Student: The target is the ChrB N-terminal domain-containing protein from Klenkia.

Target sequence: MHLDVTSETTDREWVVLSHRLPREPSGPRTTVWRRLRRMGVASFGDGVVGLPADARTREELEWIAADVVAAGGRAGVWLARALTAEHEQQLLAEMAAARAAEYDSLTVAAHEAAELAEEDRTRELRRVRRELRAVTRRDFTSPPQRDDAERAVAELGRSAGGTLPVTQTGTGSTSRA

Starting minibinder: MNEEELRRAYRAFLAFLAHLAKKGFKLPAEEIYNAFTSLSSSHRREFLAMFAELAEADLSDEEKIEVMLEELKELQ

Tutor: All structures and effects on binding here are computed, judged from a model's prediction of the interface rather than measured.

Student: What do M1Q and D58Q do to the binder?

Tutor: The model finds this variant about as likely to bind, so the starting design remains the template, our best so far. Binder Gln58 keeps Asp58's backbone hydrogen bond to target Arg29, which needs no acidic side chain. Met1 only grazed the target.

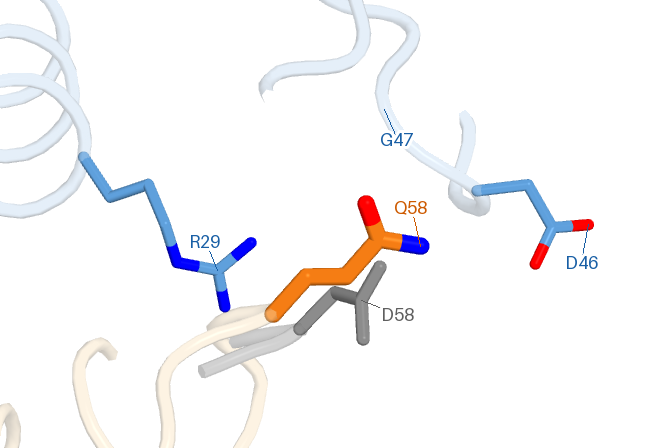
D58Q near target Arg29, with the old side chain gray, the new one orange and target residues blue. These views use one predicted model apiece and draw its polar contacts as dashes; some don't hold up in repeat predictions, and the text doesn't count them.

Student: How about E53Y with E74A?

Tutor: That is less likely to bind, by the model. Binder Tyr53 still lies against target Arg37 and hydrogen-bonds to Arg99, but the Glu53 salt bridge to Arg37 goes, as does Glu74's to Arg34. Either loss could matter on this arginine-rich surface.

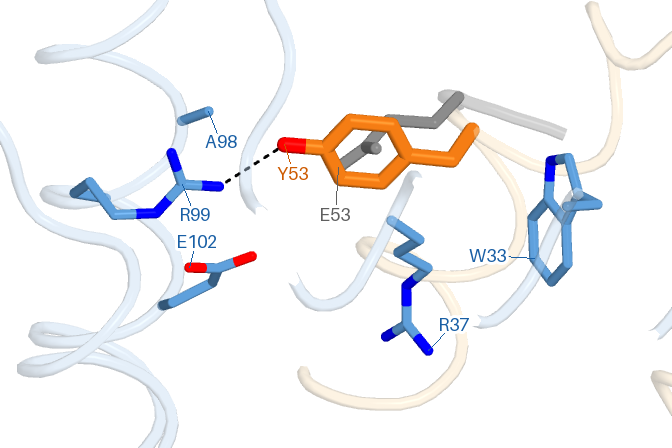
E53Y with target Arg37, Arg99 and Glu102.

Student: And E46Y with E53M?

Tutor: The model again rates binding less likely. In the binder's third helix, Tyr46 trades a salt bridge with target Arg127 for a hydrogen bond to Arg37, while Met53 touches Arg37 without pairing with its charge. The template stands.

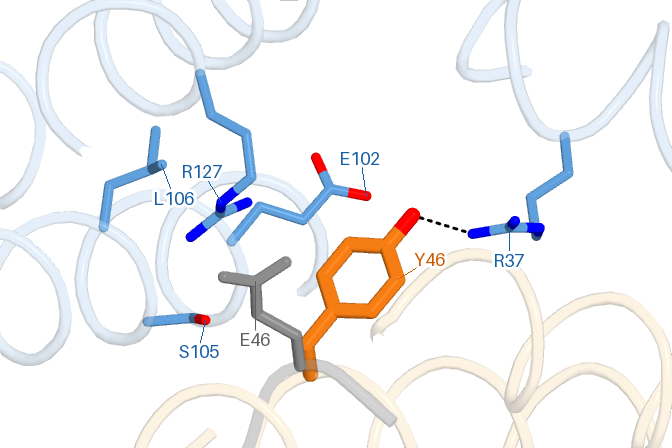
E46Y with target Arg37, Ser105 and Arg127.

Student: What happens with E63L and E71D?

Tutor: Predicted binding becomes far less likely. Binder Glu63, in the fourth helix, lay against target Ser26 and Thr30 and formed a salt bridge with Arg29, which leucine cannot do. Glu71 only brushed Arg34. The model cannot place this variant reliably, so its contacts are unknown.

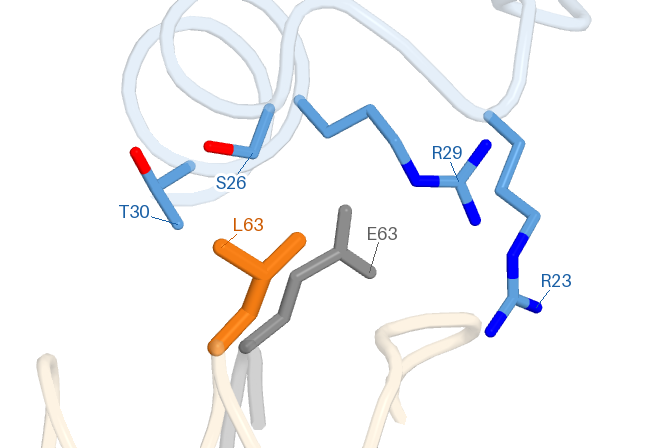
E63L with target Ser26, Arg29 and Thr30.

Student: Next, E53K and L59M?

Tutor: This pair is much less likely to bind, by the model. Binder Lys53 loses the pairing with target Arg37, plausibly through charge repulsion. In the loop, Met59 keeps Leu59's contact with target Trp33 but shifts from Arg29 to Thr30.

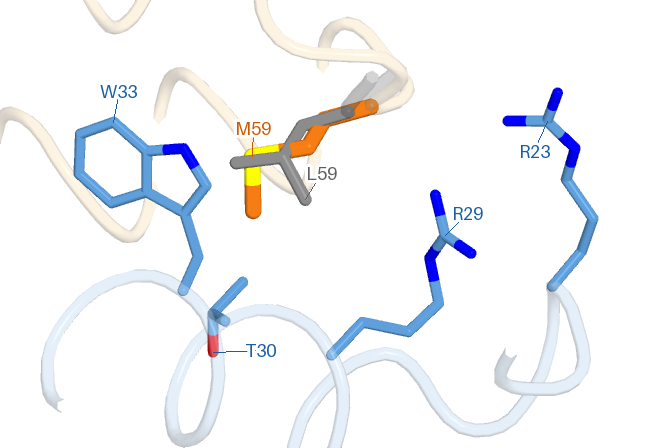
L59M with target Arg29, Thr30 and Trp33.

Student: What about E46D and L75N?

Tutor: The predicted chance of binding hardly moves, and the template stays. The binder's shorter Asp46 still pairs with target Arg127 and adds a hydrogen bond to Ser105, though Ser42 loses its bonds to target Glu112. Neither residue at binder position 75 makes lasting contact.

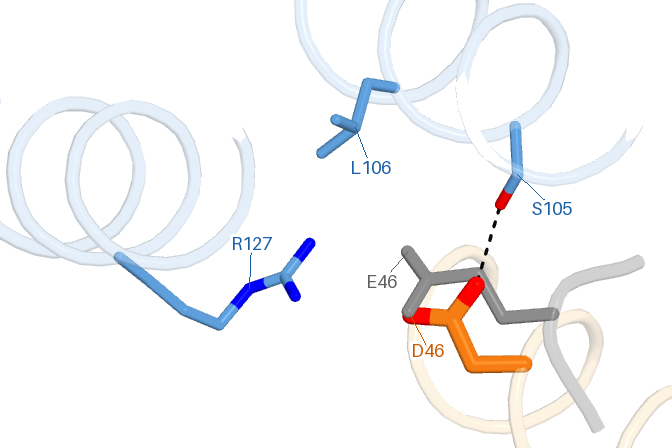
E46D with target Ser105, Leu106 and Arg127.

Student: And E46M with E66Q?

Tutor: This variant is more likely to bind, by the model, and becomes the template. Binder Met46 gives up the Arg127 salt bridge to nestle against target Ser105 and Leu106, suggesting a flexible nonpolar chain suits that spot. Gln66 adds a hydrogen bond to target Thr30. Either substitution could be responsible.

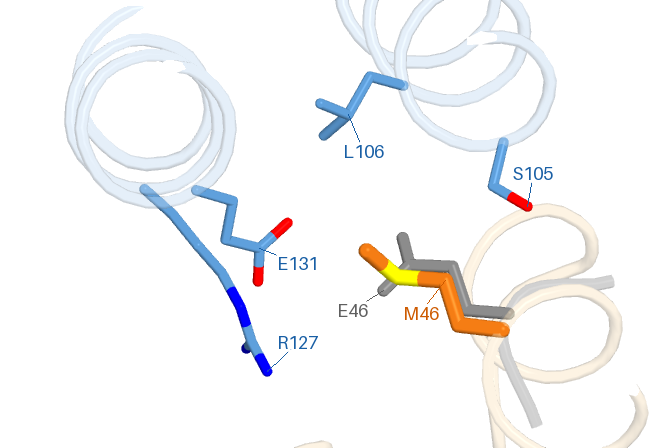
E46M with target Ser105, Leu106 and Arg127.

Student: What do A57W and E63W do?

Tutor: They make binding far less likely in the model, which finds no trustworthy arrangement for the complex. Binder Ala57 sat against target Trp33, and Glu63 paired with Arg29. The bulky rings may not fit, and the lost charge may also hurt.

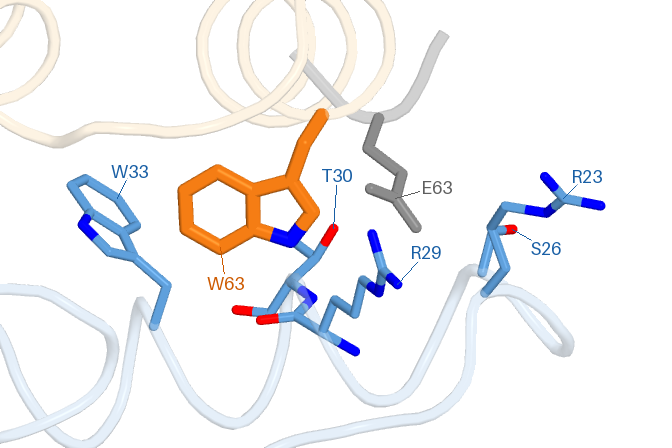
E63W with target Ser26, Arg29 and Thr30.

Student: How do S41T and M50K fare?

Tutor: The predicted likelihood of binding drops sharply. Binder Met50 lay across target Trp33 and Arg37; Lys50 leaves the ring and puts a positive charge beside the arginine. That seems the likelier cause, since Thr41, like Ser41, scarcely reaches the target.

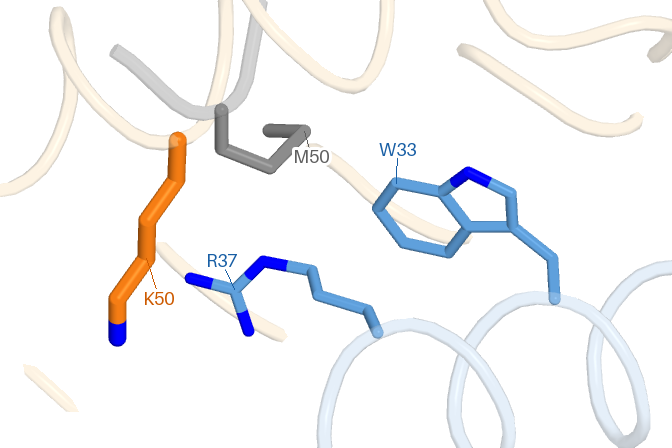
M50K with target Trp33 and Arg37.

Student: And A57H with Q76E?

Tutor: By the model, that is far less likely to bind. Yet binder His57 still meets target Trp33, and Glu76 gains a backbone hydrogen bond to Arg127, so the contacts don't explain it. Both larger residues at position 57 accompany steep drops, hinting at limited room.

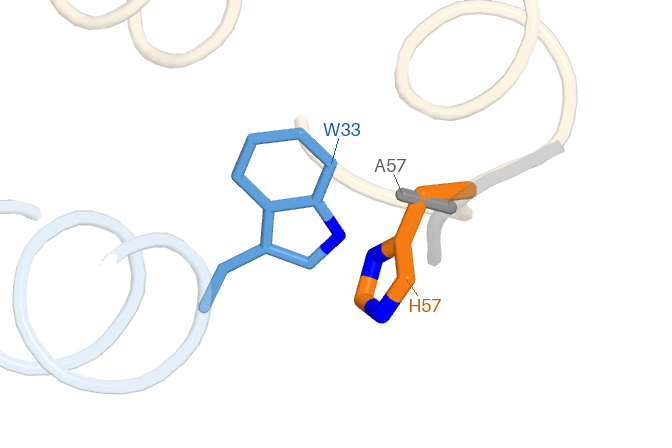
A57H beside target Trp33.

Student: What about V67S and E70Q?

Tutor: Binding is much less likely, the model says. Binder Val67 fitted against target Thr30, Trp33 and Arg34, which the small, polar serine hardly reaches. Gln70 loses Glu70's salt bridge to Arg34 and makes no stable contact instead.

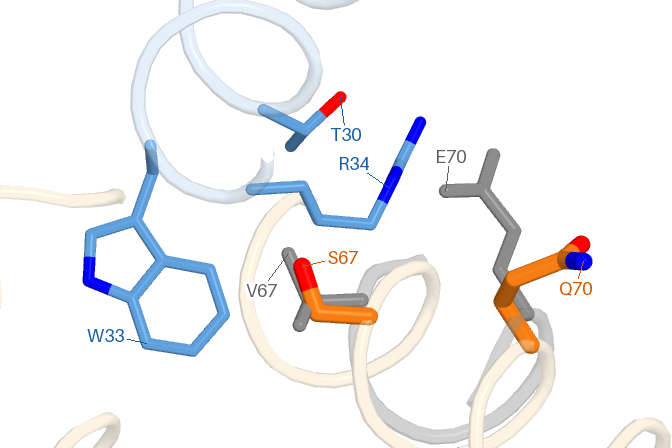
V67S and E70Q with target Thr30, Trp33 and Arg34.

Student: Next, E53R with L54F?

Tutor: This too is far less likely to bind, by the model. Binder Arg53 abandons target Trp33 and Arg37 and sits near the like-charged Arg99. Phe54 touches Trp33 as Leu54 did, so I suspect the charge reversal, though the ring may contribute.

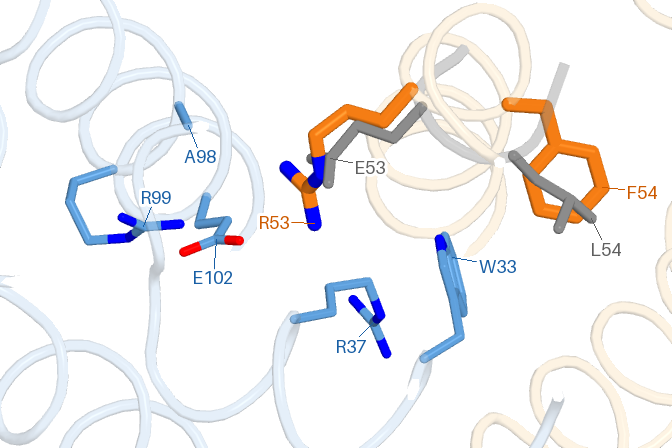
E53R and L54F with target Trp33, Arg37 and Arg99.

Student: What happens with S42G and E70L?

Tutor: The model considers this more likely to bind, and it becomes the template. Binder Gly42 gives up serine's contacts with target Val108 and Ala109, but it and Ser41 form backbone hydrogen bonds to Glu112, perhaps through a closer approach. Leu70 replaces a salt bridge by lying along target Arg34, whose stem is nonpolar. The credit can't be divided.

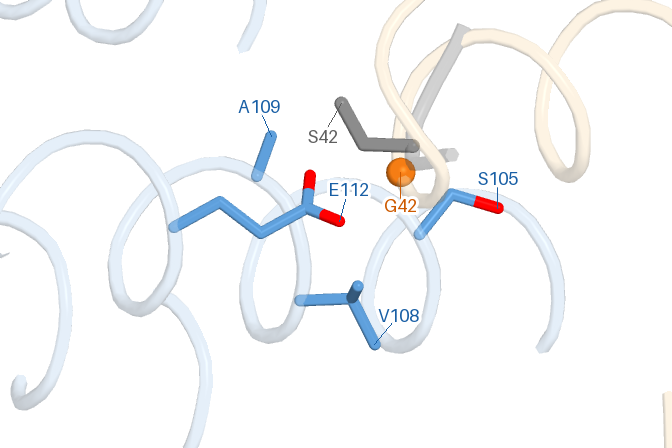
S42G with target Val108, Ala109 and Glu112.

Student: And E3A with A49I?

Tutor: Binding is about as likely as before, by the model, so neither is kept. Binder position 3 stays clear of the target. Ile49 reaches target Ala101 and Glu102 more fully than alanine did, but Met46 loses a backbone hydrogen bond to Ser105.

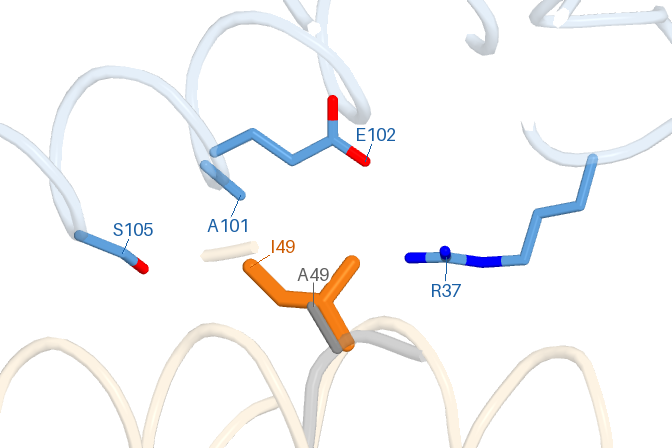
A49I with target Ala101, Glu102 and Ser105.

Student: How about S41K and M50I?

Tutor: The predicted odds of binding are essentially unchanged, as is the template. Binder Lys41 keeps the backbone bond to target Glu112 and adds contact with Val108. Ile50 holds Arg37 but leaves Trp33. Binder Glu53 now touches Trp33 and loses its Arg37 salt bridge, so that bridge appears dispensable here.

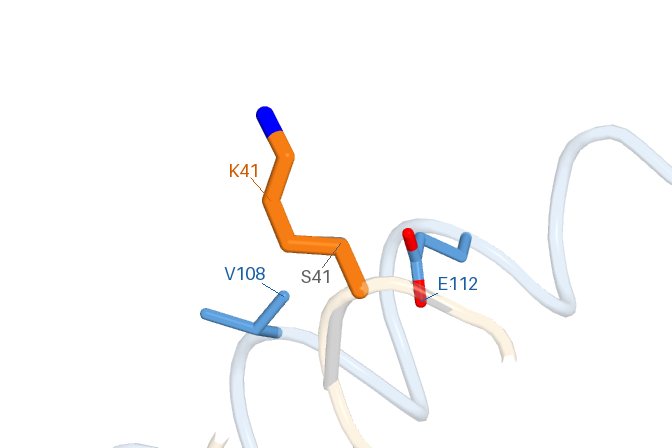
S41K with target Val108 and Glu112.

Student: What do M1Y and E71K do?

Tutor: They leave the binder far less likely to bind, by the model. Its Tyr1 gains contacts with target Ala101 and Asp104. Its Glu71, however, pairs with target Arg34 in this template, and Lys71 loses that and sits near Arg37. Repulsion is a plausible cause.

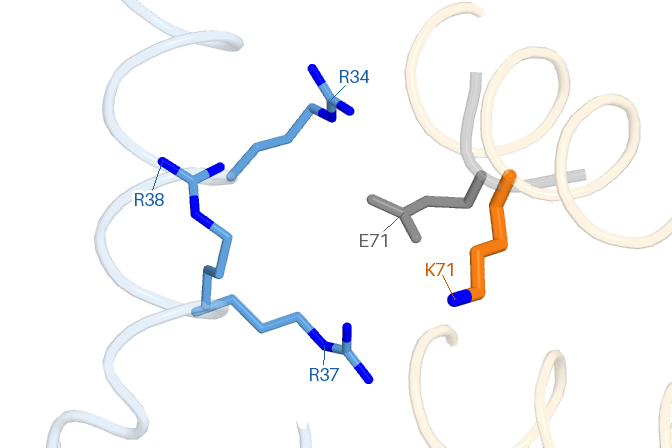
E71K with target Arg34, Arg37 and Arg38.

Student: And L59G with L70F?

Tutor: The model makes binding much less likely. Binder Gly59 loses leucine's hold on target Arg29 and Trp33 and may loosen the loop. Phe70 still lies on target Arg34, but binder Glu74 no longer pairs with that arginine.

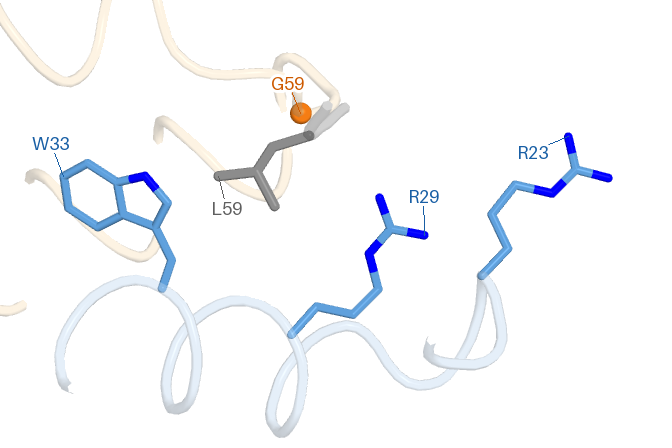
L59G with target Arg29 and Trp33.

Student: Which design comes out best?

Tutor: The one carrying S42G, E46M, E66Q and E70L. By the model it is far more likely to bind than the starting design, and its interface is confidently predicted.

Final sequence: MNEEELRRAYRAFLAFLAHLAKKGFKLPAEEIYNAFTSLSSGHRRMFLAMFAELAEADLSDEEKIQVMLLELKELQ

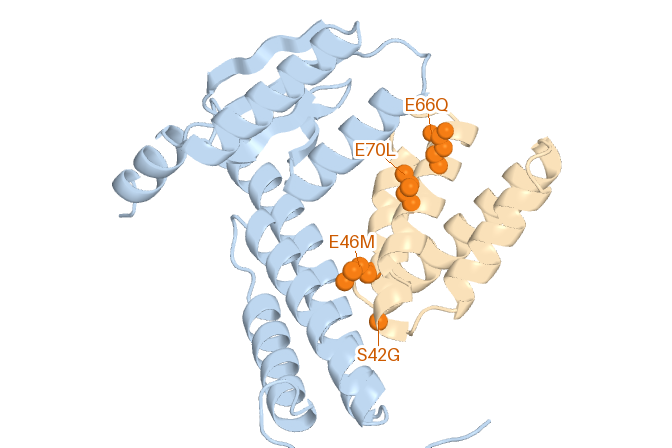
The final complex, with the target pale blue, the binder pale orange and side chains that differ from the start as orange spheres.

Student: So what does this target want from a binder?

Tutor: Substitutions came in pairs, so single positions are inferences. The predictions favor nonpolar cover for target Trp33 from binder Met50, Leu54, Ala57, Leu59 and Val67, with position 57 kept small and isoleucine tolerated at 50. Around that, they favor acids facing the target's arginines: binder Glu63 at Arg29, Glu53 at Arg37, and Glu71 and Glu74 at Arg34.

Some acids can go, though. The predictions favor binder Met46 against target Ser105 and Leu106, Leu70 along Arg34 and neutral Gln66 at Thr30, with Gly42 offering its backbone to Glu112.

They disfavor positive charge at binder positions 50, 53 and 71, bulky rings at 57 and 63, and trimming away the nonpolar side chains at 59 and 67.